The target is a response regulator from Pleurocapsa sp. PCC 7319.

Target sequence: MINSILVVEDNEELQLLYKLVLELAGYQVATVNNEINILDFVEKIRPQLILMDTMMSGINGLQISRKIKENFDNRSLPVLLVSAINGIKDRQLADSKADSIIYKPFNPNDLTSQVKKLISH

Starting binder sequence: SRESQRKVLFEIFERYIDTDIEKAKLLLRGFVILTPGIKDDELKDEIVEKVSKKAEKNPGNEKKYYEIIDDFLDYLEELSN

Structure prediction before any mutation:
């Protein structure tokens, strides 16, 4: 079984780090840094989880998460948000329909633990 | 734990330190972004020590390892300002 994760991150350093941490944990990882391609890419690769950075320039990761979840076929697709602490109000998070959020700064082990929990449910 | 965190970070770092200097630099910058207080932490000293030992064991190729150290320390200083 291939456990594929889609990483949505426009910071090159963080994108590489997330990819390598998740690959070491045994996942296959696809990366994207462009909002325009995200919905199409989800339909194409059908990942088992989406890691979405909410702090991308010109990109509203909360809005994208909501759009993904509004598609009936994606309602059970886990979306894990990544955000700076205090960067998101509770109502904004709830409106995004994301399954969970992890706040920067965090340890790589925290990332893999959250991903494992979300994929296994 | 802090020791478990170091183990994971160094396992990933060791994959690229000898073969892809640019990825090694990017990876260390990612560690800085994700690891609070790394500039005043023994993890910083461990990274420098590990890379320095690689330079010592690879005479003739030591410049790439020192470039990695320099980039890492310069990036830490940038974030402190």
């Amino acid at each position: 079984m291939i456990n594929s994760i889609l990483v949505v991150e426009d910071n090159e350093e963080l994108q590489l780090l997330y990819k390598l941490v998740l690959e070491l944990a045994g996942y296959q990882v696809a990366t994207v840094n462009n909002e325009i391609n995200i919905l199409d890419f989800v339909e194409k690769i059908r990942p088992q989880l989406i890691l979405m950075d909410t702090m991308m320039s010109g990109i509203n990761g909360l809005q994208i998460s909501r759009k993904i979840k509004e598609n009936f076929d994606n309602r059970s697709l886990p979306v894990l948000l990544v955000s700076a602490i205090n960067g998101i109000k509770d109502r904004q998070l709830a409106d995004s329909k994301a399954d969970s959020i992890i706040y920067k700064p965090f340890n790589p082990n925290d990332l893999t633990s959250q991903v494992k929990k979300l994929i296994s449910h | 734990s802090r020791e478990s965190q170091r183990k994971v970070l160094f396992e990933i770092f060791e994959r690229y330190i000898d073969t892809d200097i640019e990825k090694a630099k990017l990876l260390l910058r990612g560690f800085v972004i994700l690891t609070p207080g790394i500039k005043d932490d023994e993890l910083k000293d461990e990274i420098v020590e590990k890379v320095s030992k690689k330079a010592e064991k690879n005479p003739g190729n030591e410049k790439k390892y020192y470039e990695i150290i320099d980039d890492f320390l310069d990036y830490l200083e940038e974030l402190s300002n």

All structures and binding outcomes here are computed predictions, not measurements.

The first candidate is Y16->L + L27->V. The binder's Y16 rests on target L20, and its L27 on target L17. All told, the variant is predicted to bind more strongly, and it becomes the best design so far. The new leucine still meets target L20, while the valine shifts to target L16. Smaller side chains may fit this leucine-rich surface better, though neither mutation is tested alone.

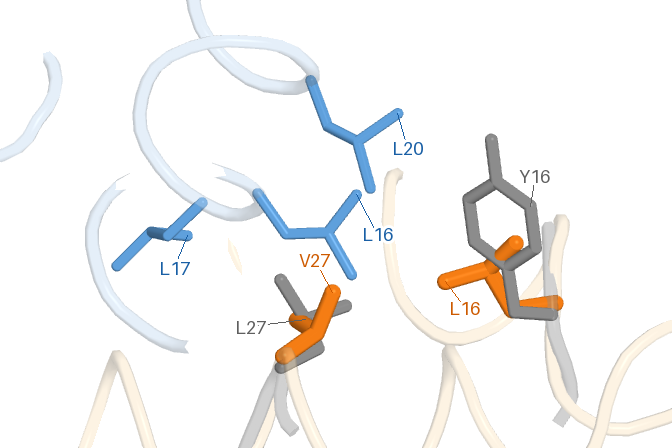
Y16->L and L27->V beside target L16, L17 and L20, with old side chains gray, new ones orange and target residues blue. Only one of the repeated predictions is pictured each time, with dashes for its possible hydrogen bonds; the text follows the consensus of the predictions, so the two can differ.

I12->A shortens a binder side chain that lies against target L20 and V21. The mutation compromises predicted affinity and is dropped. Alanine only grazes target L20 and L24, and binder R29 loses its salt bridge to target E13. Isoleucine's bulk probably helps seat the whole interface.

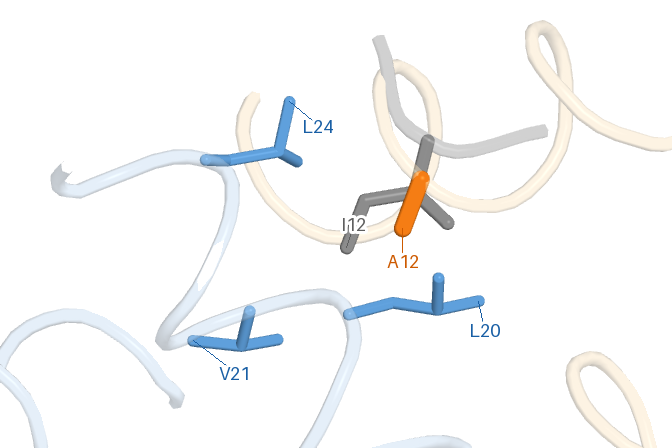
I12->A beside target L20, V21 and L24.

Next comes S4->A + R15->H + I33->A + L34->D. Binder S4 hydrogen-bonds to target N109, R15 skims L24, I33 contacts L14, and L34 nestles among L14, L17, K104 and F106. Predicted affinity falls sharply, and no reliable binding arrangement emerges. Burying aspartate in a largely nonpolar site is a plausible cause, but the other mutations may contribute.

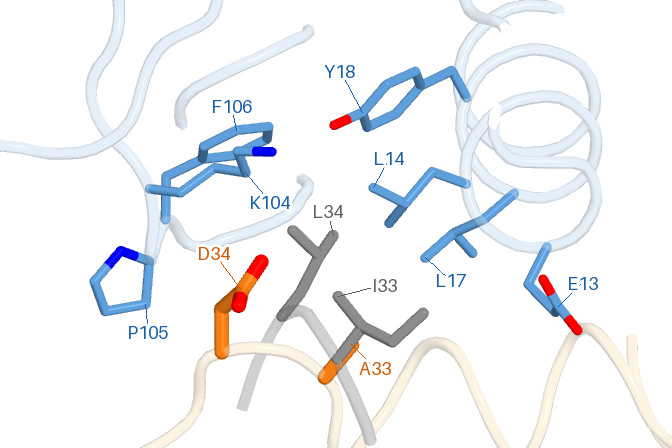
L34->D and I33->A overlaid on the earlier pose, near target L14, L17, K104 and F106.

In L26->M + R29->Q, the binder's leucine lies across target E12, E13 and L16, and its arginine forms a salt bridge with E13. Against the best design so far, the pair likely loses by a wide margin. Its placement is uncertain, perhaps partly because glutamine removes a positive charge facing the target's glutamates.

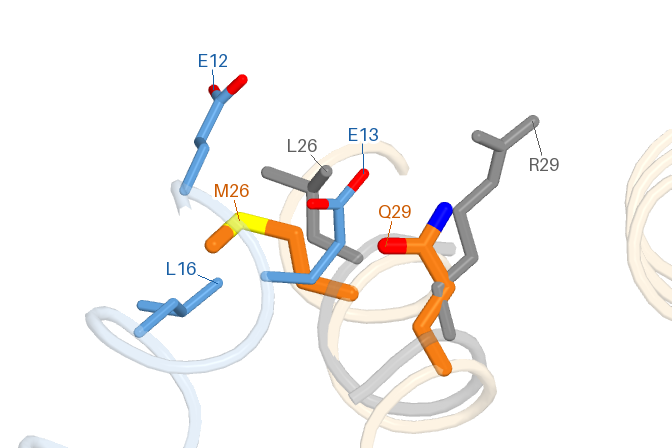
L26->M and R29->Q overlaid on the earlier pose, near target E12, E13 and L16.

R29->K + G30->F + F31->R + L34->F alters the binder's second helix. Besides R29 and L34, it replaces G30, which brushes target E13, L14 and L17, and F31, which leans on L17. Carrying these mutations, the binder is predicted to be severely impaired, with no dependable pose. The new rings may crowd the interface, and arginine is a poor partner for leucine.

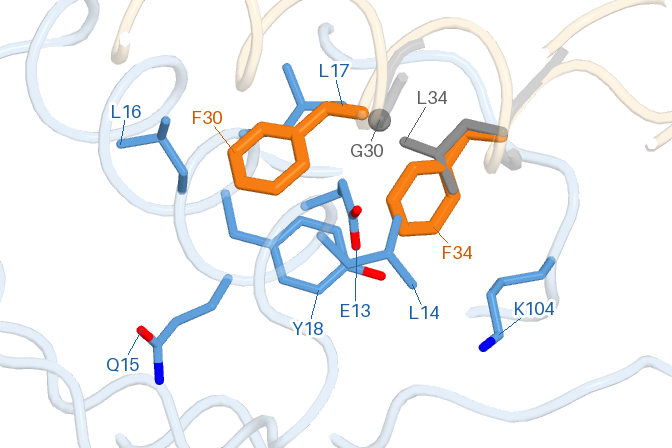
G30->F and L34->F overlaid on the earlier pose, near target E13, L14, L17 and Y18.

S4->Y + Q5->N + K23->F + R29->Y replaces binder residues that meet target N109, N107, L16 and E13, respectively. If this candidate went ahead, the best design so far would be expected to remain much the better binder. No convincing complex forms in the model. Trading polar side chains for large rings may disrupt both fit and charge pairing.

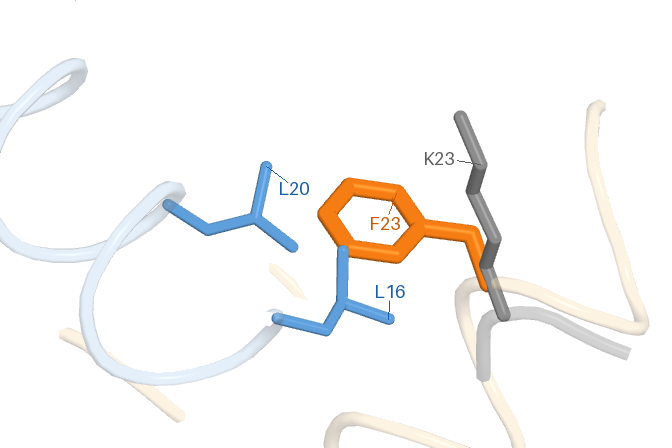
K23->F overlaid on the earlier pose, near target L16 and L20.

E11->Y + L26->E changes the binder's contact with target L24 and its contact with E12, E13 and L16. All told, the variant is predicted to bind far more weakly, and its position is unresolved. The new glutamate would face the target's own glutamates, suggesting repulsion, although the tyrosine could also matter.

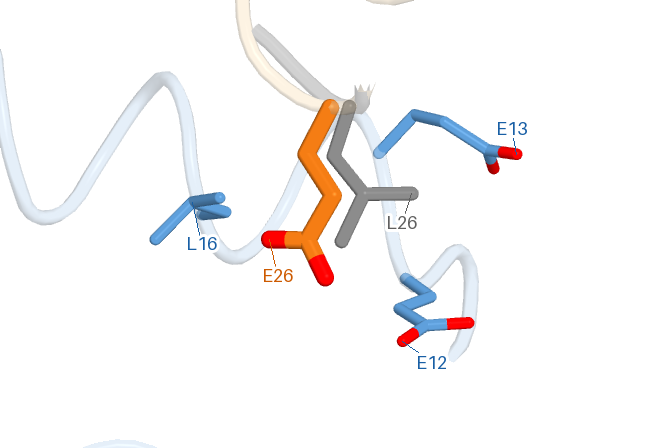
L26->E overlaid on the earlier pose, near target E12, E13 and L16.

T35->D alters a binder loop residue with no consistent target contact. The mutation boosts predicted affinity and is carried forward. Aspartate now rests against target P105, while binder P36 leaves that proline and L34 leaves target L14. The loop may sit more favorably, but the contacts do not fully explain the gain.

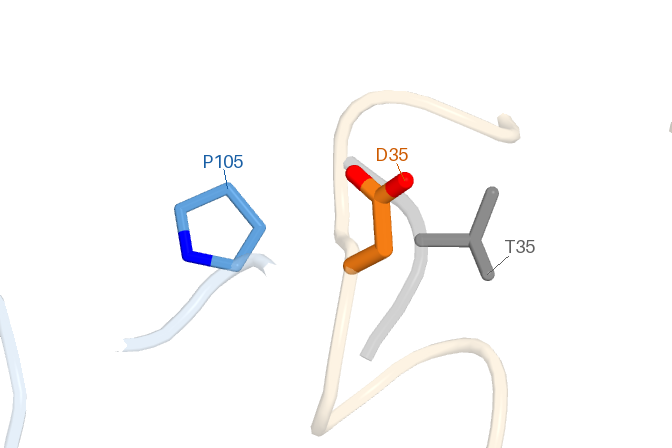
T35->D beside target P105.

In I12->N + L26->M + I33->M + D35->N, the outgoing binder residues touch target L20 and V21, the E12/E13/L16 patch, E13 and L14, and P105, respectively. The predicted affinity is markedly down. The binder shifts, and although both methionines keep the old contacts, the asparagines only graze the target. Losing the nonpolar contact at binder position 12 is a likely contributor.

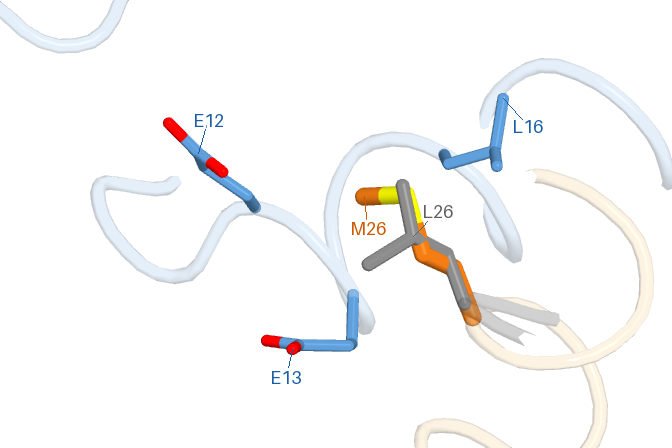
L26->M beside target E12, E13 and L16.

L34->F alone enlarges the binder residue lodged against target L17, K104 and F106. Against the best design so far, it likely loses heavily on binding, and no trustworthy pose remains. Both side chains are hydrophobic, so the site appears to select for shape, with little tolerance for a broad, rigid ring.

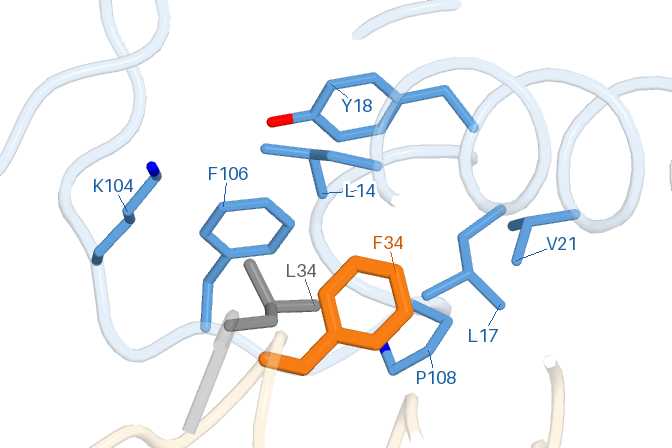
L34->F among target L14, L17, Y18, K104 and F106.

I12->W + R15->Q replaces the binder's contact with target L20 and V21 and its glancing contact with L24. With these mutations, modelled binding is greatly impaired and the docking is uncertain. Tryptophan may be too large for the space isoleucine occupies, though it is not tested separately.

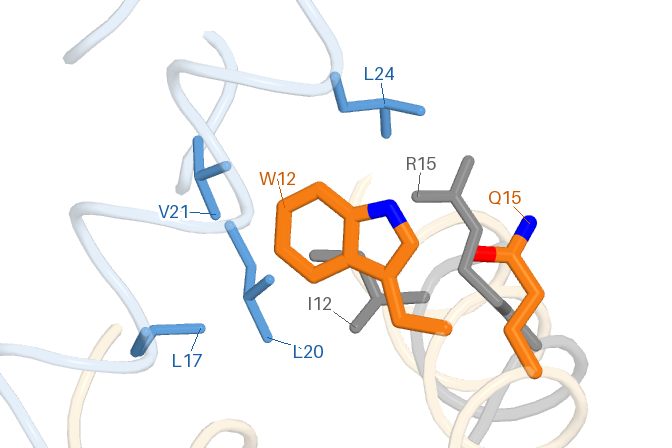
I12->W and R15->Q overlaid on the earlier pose, near target L17, L20, V21 and L24.

R15->F + L34->F puts rings where the binder skims target L24 and where it meets L17, K104 and F106. Were it adopted, it would be expected to bind far less well than the best design so far. Again the model finds no credible placement, a result that L34->F alone can account for.

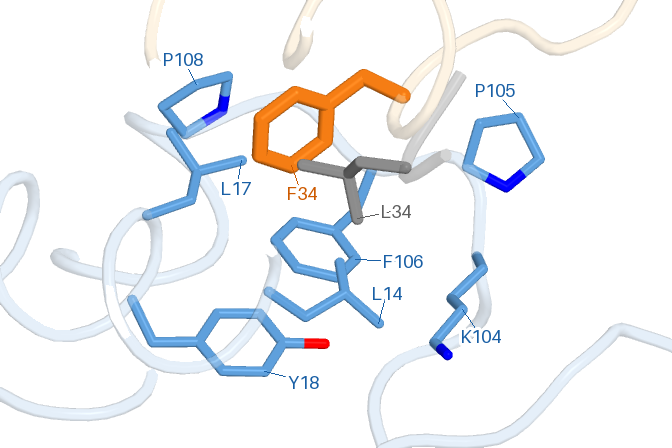
L34->F among target L17, Y18, K104 and F106.

In Q5->E + E14->D + L26->K, binder Q5 contacts target N107 and P108, E14 has no regular partner, and L26 spans E12, E13 and L16. All told, the variant is predicted to bind more strongly, and all three mutations are kept. Binder E5 preserves its contacts, and D14 stays clear of the target. K26 retains leucine's partners and adds a salt bridge to target E12. Its hydrocarbon stem and charged tip plausibly suit this mixed patch, though the gain belongs to the set.

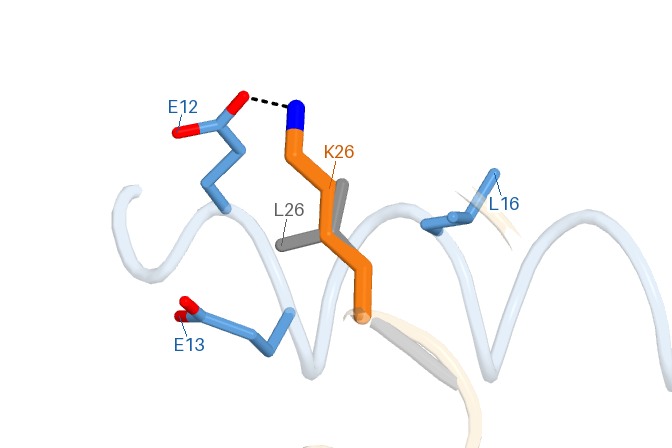
L26->K beside target E12, E13 and L16.

L16->V + I33->K changes binder residues that lightly touch target L20 and rest on target L14, respectively. The pair leaves predicted affinity about the same and is not retained. Lysine keeps the L14 contact and forms a salt bridge with target E13, but the new valine and binder V27 lose touch with the target. Gains and losses may cancel.

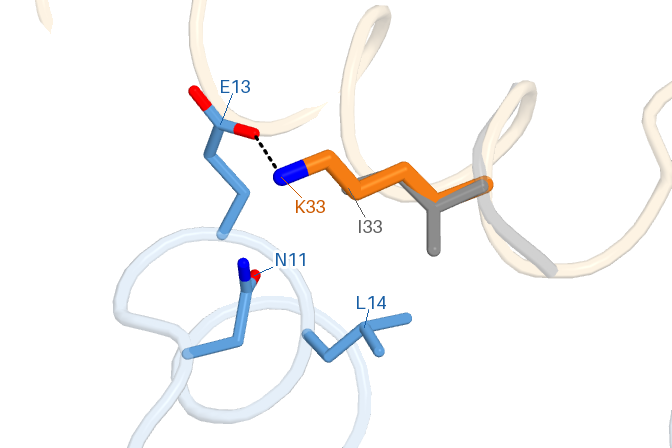
I33->K beside target N11, E13 and L14.

In S1->L + I12->V + R15->I, binder S1 brushes target N107, I12 sits on L20 and V21, and R15 skims L24. The affinity prediction drops steeply. Binder positions 1 and 15 disengage, valine reaches target L24 instead of V21, and binder S4 loses its hydrogen bond to N109. The first helix seems sensitive even to modest changes.

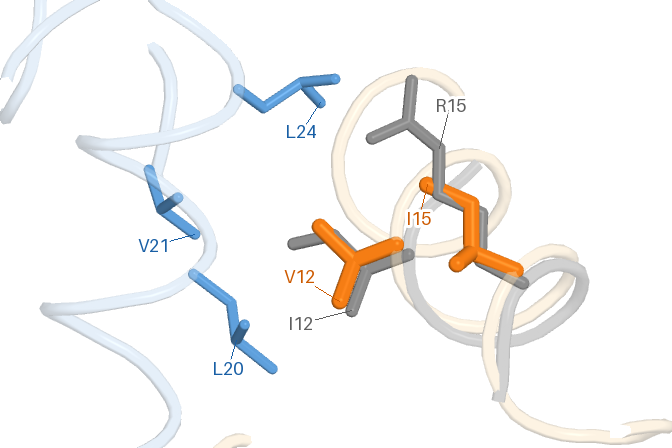
I12->V and R15->I beside target L20, V21 and L24.

F13->L + L16->V + I33->L + K63->E follows. Binder F13 and K63 make no lasting target contact, binder L16 grazes target L20, and I33 meets target L14. Against the best design so far, the candidate likely wins on binding, and it takes over. Only L33 among the new residues holds a steady contact, still with target L14, while binder V27 and F31 lose contacts. The interface offers no clear explanation, and changes within the binder's fold may contribute.

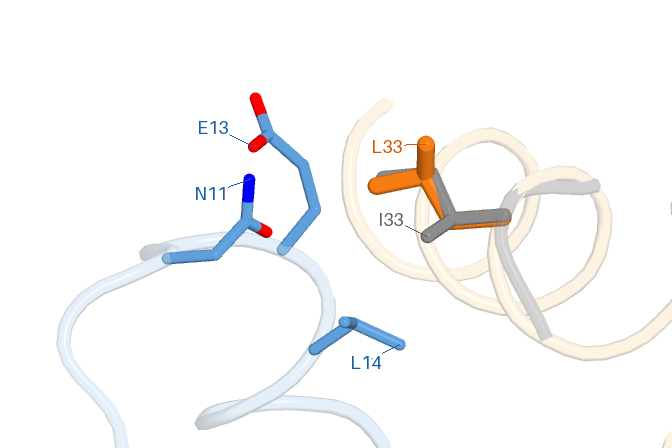
I33->L beside target N11, E13 and L14.

In E5->D + R29->Y + L33->I + L34->F, the outgoing binder residues contact target N107, E13, L14 and the L17/K104/F106/P108 site, respectively. Carrying these mutations, the binder is predicted to be badly impaired. D5 gains hydrogen bonds to target N107 and N109, but binder S1 and S4 lose bonds there. Y29 and I33 keep the old partners, while F34 reaches target Y18 and gives up K104 and P108. The ring is again the likeliest problem.

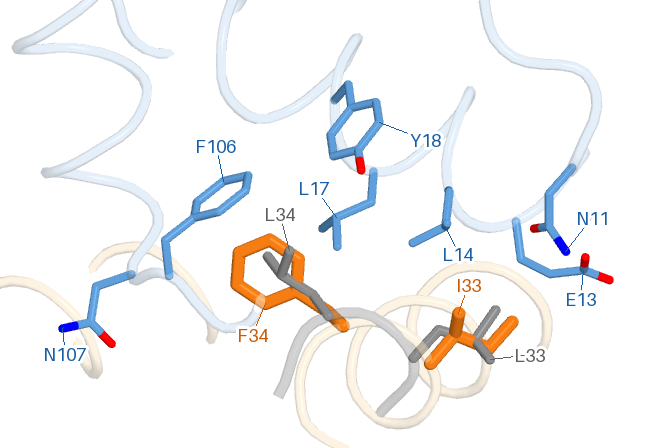
L33->I and L34->F near target L14, L17, Y18 and F106.

The overall best design is predicted to bind far better than the start. Relative to that sequence, it carries Q5->E + F13->L + E14->D + Y16->V + L26->K + L27->V + I33->L + T35->D + K63->E.

Final binder sequence: SRESERKVLFEILDRVIDTDIEKAKKVLRGFVLLDPGIKDDELKDEIVEKVSKKAEKNPGNEEKYYEIIDDFLDYLEELSN

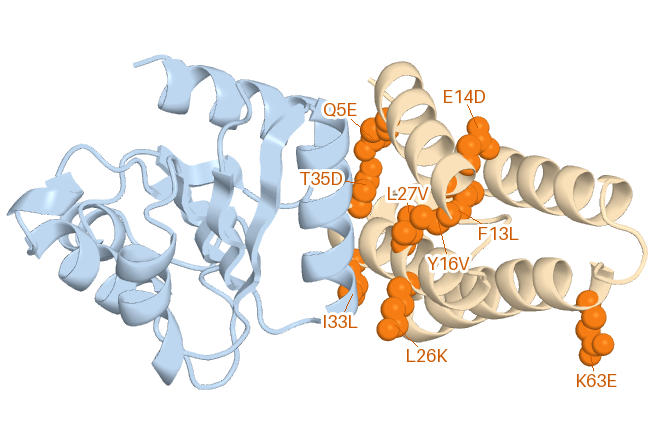
The final complex, with the target pale blue, the binder pale orange and side chains that differ from the start as orange spheres.

The predictions favor medium-sized aliphatic side chains at the heart of this interface: binder I12 against target L20 and V21, L34 among L17, K104, F106 and P108, and leucine or isoleucine at position 33 over L14. Around these, they favor K26 and R29 facing target E12 and E13, aspartate at loop position 35, and S1 and S4 hydrogen-bonding in the N107/N109 region. Of these preferences, only those at binder positions 12, 34 and 35 are supported by single mutations.

The clearest changes to avoid are alanine at binder position 12 and phenylalanine at 34. Combined mutations also argue against polar or oversized residues at 12, acidic ones at 26 or 34, and replacing R29. Shape and charge appear to matter together, since an added salt bridge or hydrogen bond does not guarantee better predicted binding.